Reading the interface of a minibinder against ribosomal protein uL24

The target is the bacterial large ribosomal subunit protein uL24: MKVKIRKGDRVIVISGKDKGKTGEVIRVIPEKGRVVVHGVNLRIKHQAQTQSRGRTIPAAKVEFEAPIHISNVMLVDPKDGKGTRVRIQRKDGKVIRISARTGTPIDK

The starting design is a helical minibinder of 67 residues: DVEETLQKRRFLEAFEGESRAEREAFLASPLSGEERREYVALGFDEAEIYKMMGESVMFTLRVALAQ

Computed backbone of the complex, before any changes:
């Protein structure tokens, strides 16, 4: 059973060039199995100077996060800040995600 | 990096003041050919790429304002 990663979750990168970084999930792209995580897989767009509403907007290096595959991240346990696998617990018809390592609820 | 440069701050302030459509249009200038090809290979169209970039910039702005 796959545990869904949700927008707003804290995750840690477990493989690749950003291994060890943590961040908040900005966007989930479930149809492609990918997530966008703040501070992870950063790219730079050189945005040119432009005019908007009668004023000059300066040129800037714009940083943005590119998507990464969900297999490269784990949810962060809110108690100790480390990556953990999660278990599903059904309570009052709701699915609750719980840290397998500490038993701490991920949700709430 | 938690510090903003004056240039980056001015960009973010201008960006916050635009409508969603204007923000997406503002970011619609071309990506490098390599980056564009990478997104296309993953199955994203151009509109989705610019939407994701806009969301990223707005998230960065929210983090900056929380400080």
């Amino acid at each position: 059973m796959k545990v869904k990663i949700r927008k707003g979750d804290r995750v840690i990168v477990i493989s690749g060039k950003d291994k060890g970084k943590t961040g908040e999930v900005i966007r989930v792209i479930p149809e492609k199995g990918r997530v966008v995580v703040h501070g992870v897989n950063l790219r730079i767009k050189h945005q040119a100077q432009t005019q908007s509403r009668g004023r000059t907007i300066p040129a800037a290096k714009v940083e943005f996060e590119a998507p990464i595959h969900i297999s490269n991240v784990m949810l962060v346990d809110p108690k100790d800040g480390k990556g953990t696998r999660v278990r599903i617990q059904r309570k009052d018809g709701k699915v609750i995600r719980i840290s397998a390592r500490t038993g701490t609820p991920i949700d709430k | 990096d938690v510090e903003e440069t004056l240039q980056k701050r001015r960009f973010l302030e201008a960006f916050e003041g635009e409508s969603r459509a204007e923000r997406e249009a503002f970011l619609a200038s071309p990506l490098s050919g390599e980056e564009r090809r990478e997104y296309v290979a993953l199955g994203f169209d151009e509109a989705e790429i610019y939407k994701m970039m806009g969301e990223s910039v707005m998230f960065t702005l929210r983090v900056a304002l929380a400080q």

The site lies mostly on the target's strands. It combines nonpolar side chains, including I26, I29, I57, V62, F64 and P67, with positively charged ones such as R27, R43, K45 and R53. The binder covers this surface with four helices and their connecting loops. All structures and binding effects described here come from computation, and none should be taken as an experimental result. Each mutant is made from, and compared with, the best design so far, called the incumbent.

L42V+E55R is predicted to weaken binding. In the incumbent, E55 on helix 4 forms a salt bridge with target R27, while L42 on helix 3 only grazes target K32 and R34. The mutant has no reliable bound structure, so any explanation must be inferred from the old contacts. Placing arginine against arginine is a likely cost, though the valine may contribute.

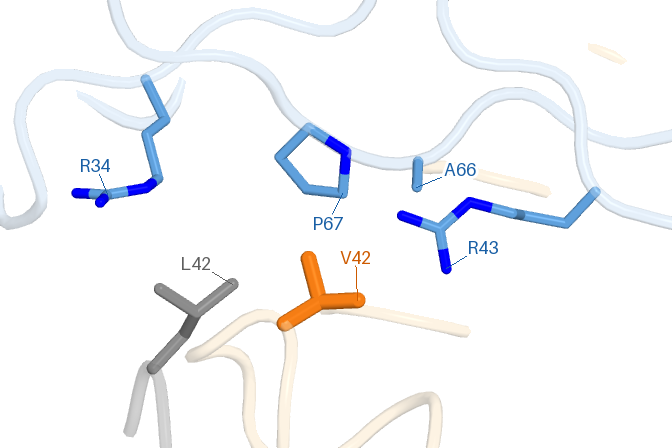
L42V is laid onto the incumbent's pose, with the old side chain in gray, the new one in orange, and target R34, R43, A66 and P67 in blue. Each close-up shows one of several predicted models, with close polar atoms joined by dashes; some don't hold up in repeat predictions, and the text doesn't count them.

E13R+L31I ranks worse, with no dependable placement on the target. Binder E13, on helix 1, lies at the edge of target R55, and the loop residue L31 rests against target K45. Arginine may repel R55, and isoleucine, which branches closer to the backbone, may fit less well than leucine. The pair cannot separate these effects.

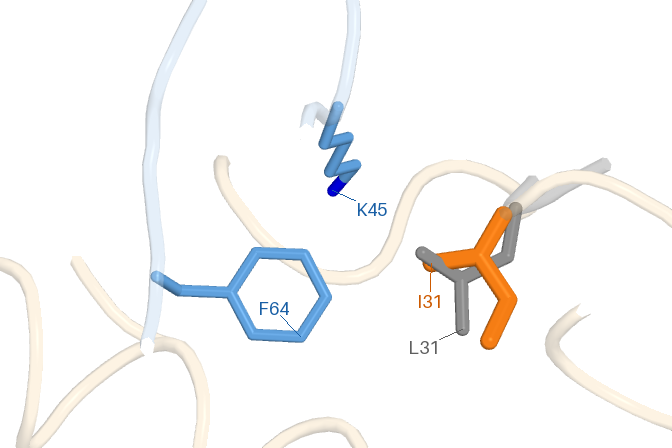
L31I is shown with target K45 and F64.

With L42S+F59S, predicted binding is weaker and the binding mode is uncertain. On the incumbent's helix 4, the F59 ring lies against target E24, I26 and H38. A small polar serine cannot cover that surface, which plausibly matters more than the change at the lightly engaged binder L42, although neither is tested alone.

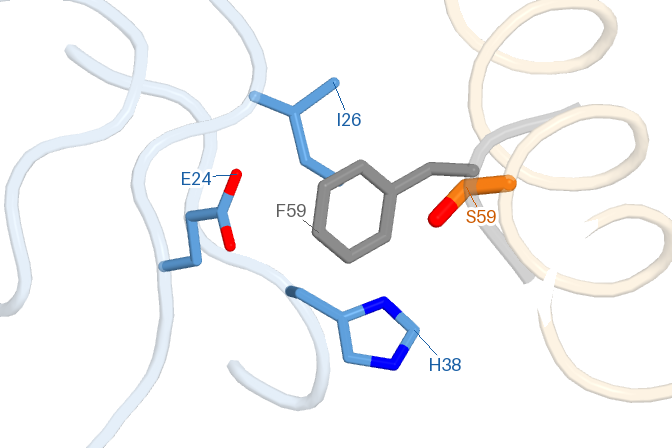
F59S is shown with target E24, I26 and H38.

K8Y+E55D comes out behind in the prediction, without a trustworthy structure. Tyrosine removes the charge that pairs K8, on binder helix 1, with target E63. Aspartate keeps the charge of binder E55 but is a carbon shorter and may reach target R27 less easily. Either change could be responsible.

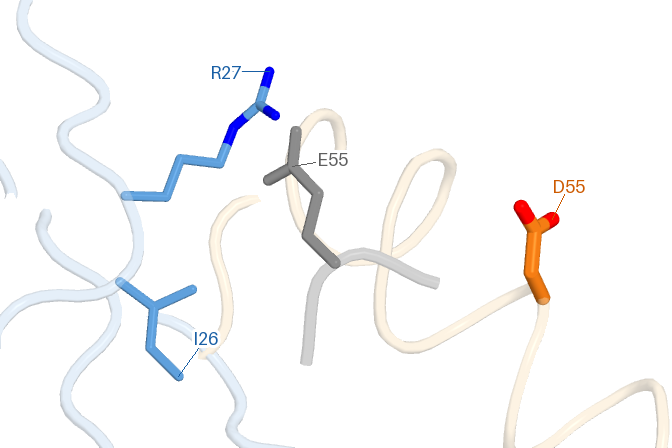
E55D is overlaid on the incumbent's pose beside target I26 and R27.

F11V is predicted to destabilize the complex. Binder F11 extends from helix 1 to meet target Q47, I57, A60 and V62. The new contacts are unresolved, but valine is probably too small to span this patch, even though it is also hydrophobic.

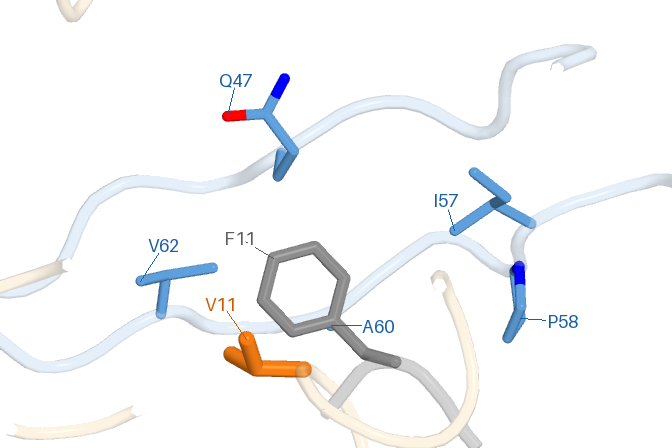
F11V is overlaid on the incumbent's pose among target Q47, I57, P58, A60 and V62.

R10P ranks worse and cannot be placed with confidence. Binder R10 leans on target P58 from within helix 1. Proline lacks the amide hydrogen needed for helical hydrogen bonding, so it may both lose that contact and disturb the neighboring F11.

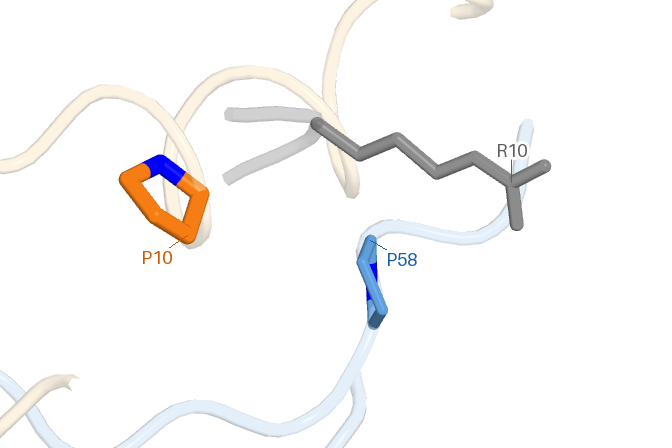
R10P is overlaid on the incumbent's pose next to target P58.

Predicted binding is weaker for M53E. The methionine on binder helix 4 sits against target K45 and F64. Glutamate might in principle pair with the lysine, but no convincing arrangement emerges. Burying a charge against the phenylalanine ring probably costs more than such a pair could return.

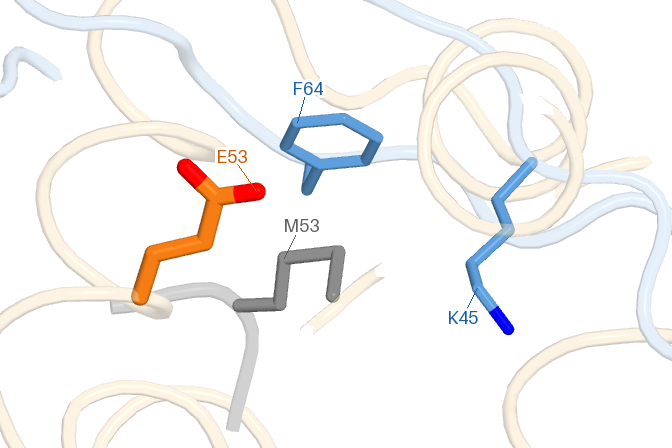
M53E is overlaid on the incumbent's pose with target K45 and F64.

Q7W comes out behind in the prediction, and its position on the target is uncertain. Q7, on binder helix 1, only brushes the target loop of P58, A59 and A60. Tryptophan may crowd that loop, but such light contacts do not explain the result by themselves.

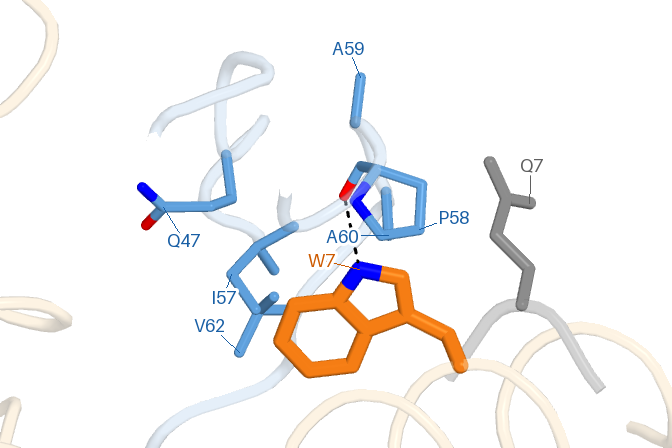
Q7W is shown with target Q47, I57, P58, A59, A60 and V62.

E38S is predicted to weaken binding. E38, on binder helix 3, forms a salt bridge with target R43. The mutant's contacts cannot be assigned, but serine has neither the charge nor the reach of glutamate, so losing that bridge is the simplest explanation.

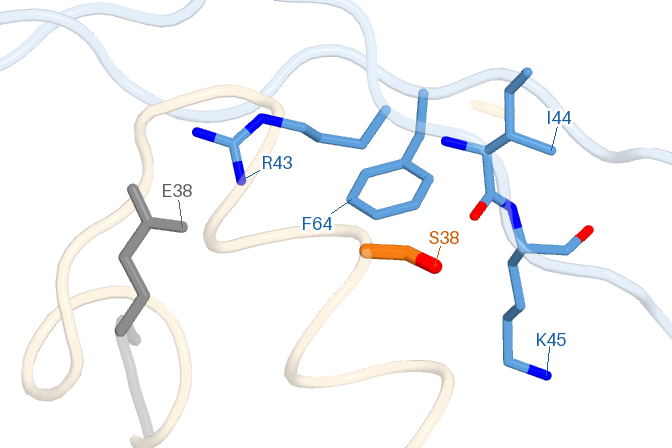
E38S is overlaid on the incumbent's pose near target R43, I44, K45 and F64.

A14E ranks worse, with no well-defined complex. The small A14 side chain on binder helix 1 fits against target I57. Glutamate brings bulk and charge to this nonpolar contact, which suggests that even a positively charged target accepts acids only in particular places.

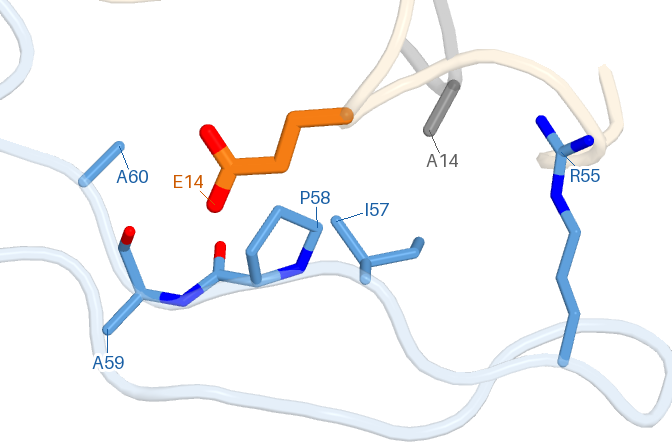
A14E is overlaid on the incumbent's pose near target R55, I57, P58, A59 and A60.

L31R is predicted to destabilize the complex, and the bound geometry is unresolved. The binder loop trades a leucine lying against target K45 for a positive side chain. Repulsion from the lysine and poorer nonpolar packing are both plausible, and the latter could also apply to the earlier L31I.

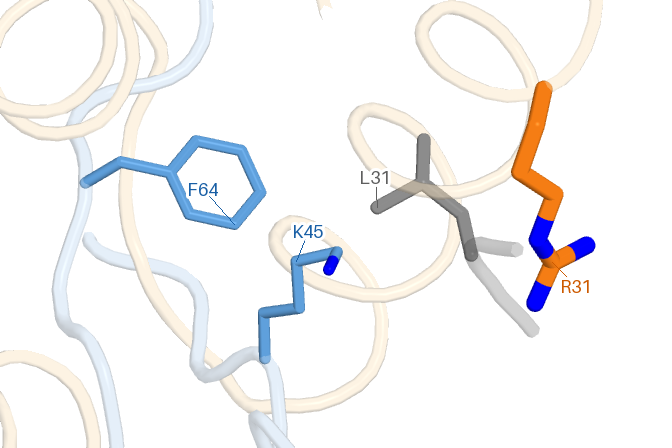
L31R is overlaid on the incumbent's pose beside target K45 and F64.

For G43Y, predicted binding is weaker and the placement unreliable. Binder G43 sits in the loop after helix 3, where its backbone hydrogen bonds to target K32. Glycine allows turns that other residues resist, so tyrosine may reshape the loop and shift the adjacent F44 away from target I29, K32 and P67.

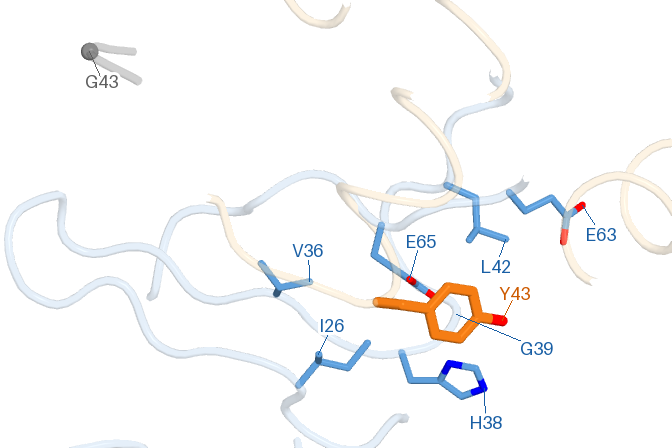
G43Y is shown with target residues including I26, V36, H38, E63 and E65.

L42M ranks about level with the incumbent. Where leucine made only glancing contact, methionine settles against target R34 and P67. Elsewhere, binder G17 gains a backbone hydrogen bond to target R53, binder E48 pairs with target K32, and binder V57 meets target V62. However, binder S29 loses its hydrogen bond to target Q47, and binder E55 its packing against target R27. The gains and losses may cancel, and the starting design remains the incumbent.

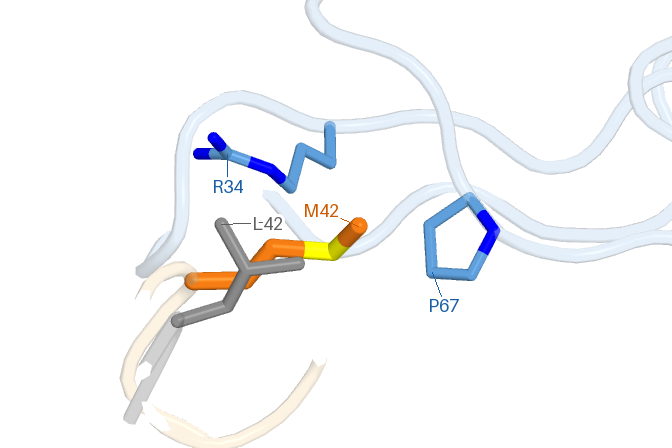
L42M is shown with target R34 and P67.

P30L+K51E is predicted to strengthen binding greatly. At the end of binder helix 2, P30 hardly reached target K45, whereas leucine lies against target K45, Q47 and V62 and makes a backbone hydrogen bond to K45. On helix 4, K51 held a positive charge near target R27, whereas glutamate packs against that arginine and forms a salt bridge.

Around these changes, binder E35 gains salt bridges to target R43 and K45, and binder L42 meets target R34. Binder S29 loses its hydrogen bonds to target K45 and Q47, and binder F26 leaves target I57. Fuller packing and the switch from repulsion to attraction are both plausible causes, but their shares are unknown. Both mutations pass into the new incumbent.

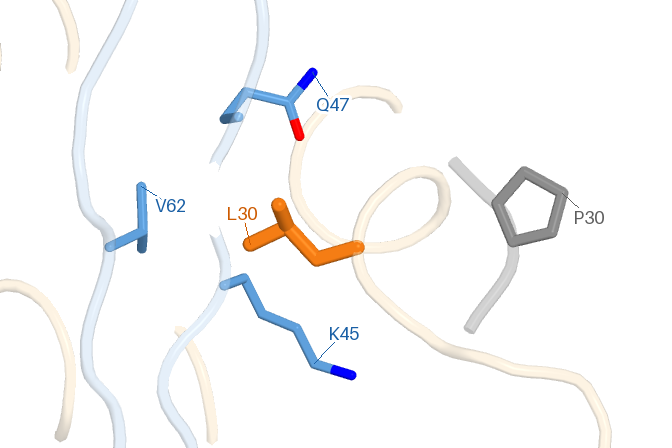
P30L is shown with target K45, Q47 and V62, with the previous binder laid onto the new pose.

F26Y comes out ahead in the prediction. On binder helix 2, phenylalanine contacted target Q47 and V62, and tyrosine keeps both while reaching target T50 and I57. Binder E18 also meets target I57, and binder S29 recovers its hydrogen bond to target Q47. A ring with a polar tip seems to suit this partly polar patch, although no hydrogen bond is assigned to the hydroxyl. The incumbent now carries F26Y as well.

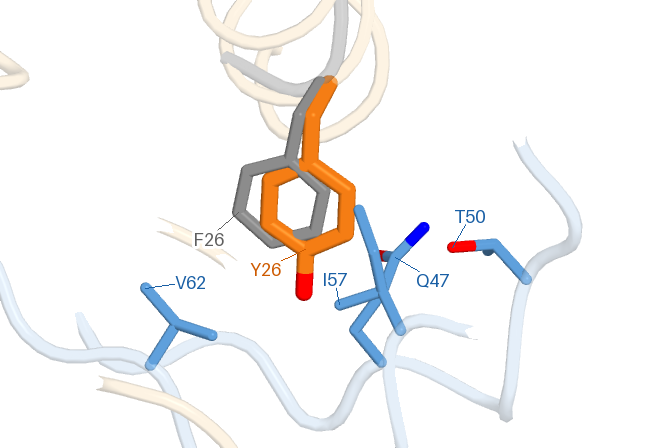
F26Y is shown with target Q47, T50, I57 and V62.

S56F is predicted to destabilize the complex severely. In the incumbent, S56 on helix 4 sits close against target F64. The mutant yields no credible bound structure, which suggests that there is too little room for a ring and that it pushes the surfaces apart. Serine is retained.

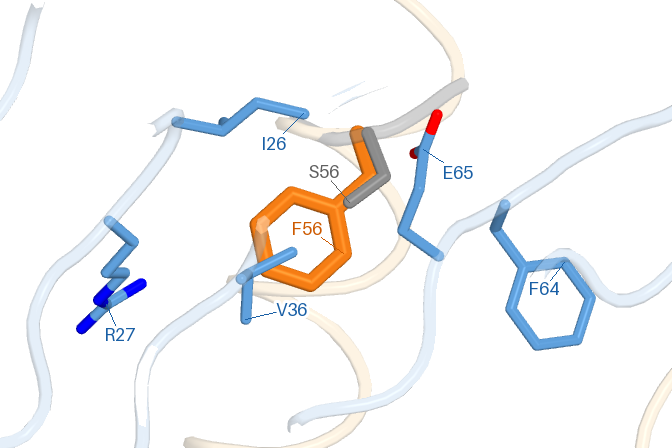
S56F is shown with target I26, R27, V36, F64 and E65.

With E18M, predicted binding is stronger. In the loop after binder helix 1, glutamate hydrogen bonded to target S52 and touched target I57, while methionine keeps only the I57 contact. Binder E22 gains a salt bridge to target R55. Lost are the bridge from binder E4 to target K61, the contact of binder F11 with target I57, and the backbone hydrogen bond from binder G43 to target K32. An uncharged neighbor may suit I57 better, though the contacts alone do not clearly explain the gain. E18M is carried forward.

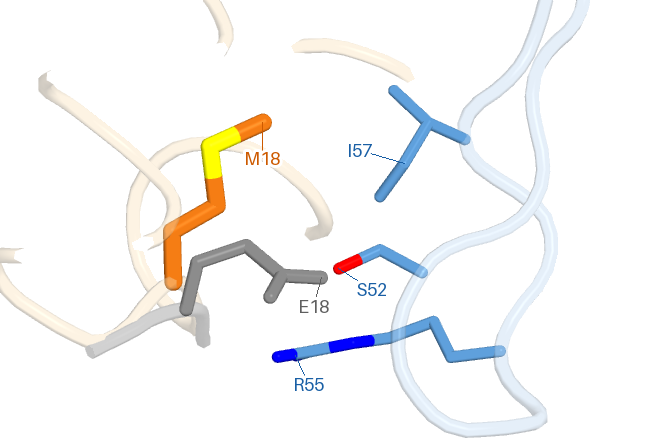
E18M is shown with target S52, R55 and I57.

The best design of the series carries E18M+F26Y+P30L+K51E, ranks far better than the start and has a confidently predicted interface: DVEETLQKRRFLEAFEGMSRAEREAYLASLLSGEERREYVALGFDEAEIYEMMGESVMFTLRVALAQ

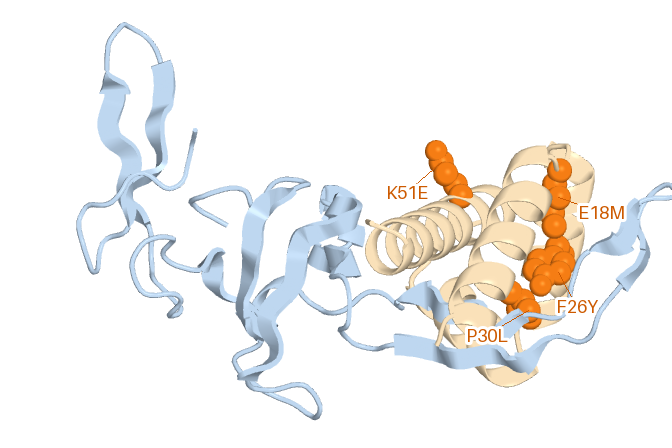
The final complex is shown with the target in pale blue, the binder in pale orange and the side chains changed by E18M+F26Y+P30L+K51E as orange spheres.

The predictions favor a binder that covers the target's nonpolar surface with well-fitting side chains. Binder F11, M18, Y26 and L30 supply aromatic and aliphatic groups to the patch around target Q47, I57 and V62. Binder L31 and M53 cover target F64, binder Y39, F44 and M52 surround target P67, and binder F59 lays a ring against target I26 and H38. They also favor glutamates facing the target's positive charges: binder E51 and E55 at target R27, binder E35 and E38 at target R43, and binder E22 at target R55. Support for L30, E51, E55 and F59 comes from paired mutations, while E22, E35, Y39, F44 and M52 are judged from modelled contacts alone.

The predictions argue against positive side chains near target R27 or K45, acids at the nonpolar contacts of binder positions 14 and 53, and shrinking binder F11 or E38. They also disfavor proline at binder position 10 and large rings at positions 7 and 43. Binder position 42 tolerates leucine or methionine, whereas position 56 appears to need a small side chain.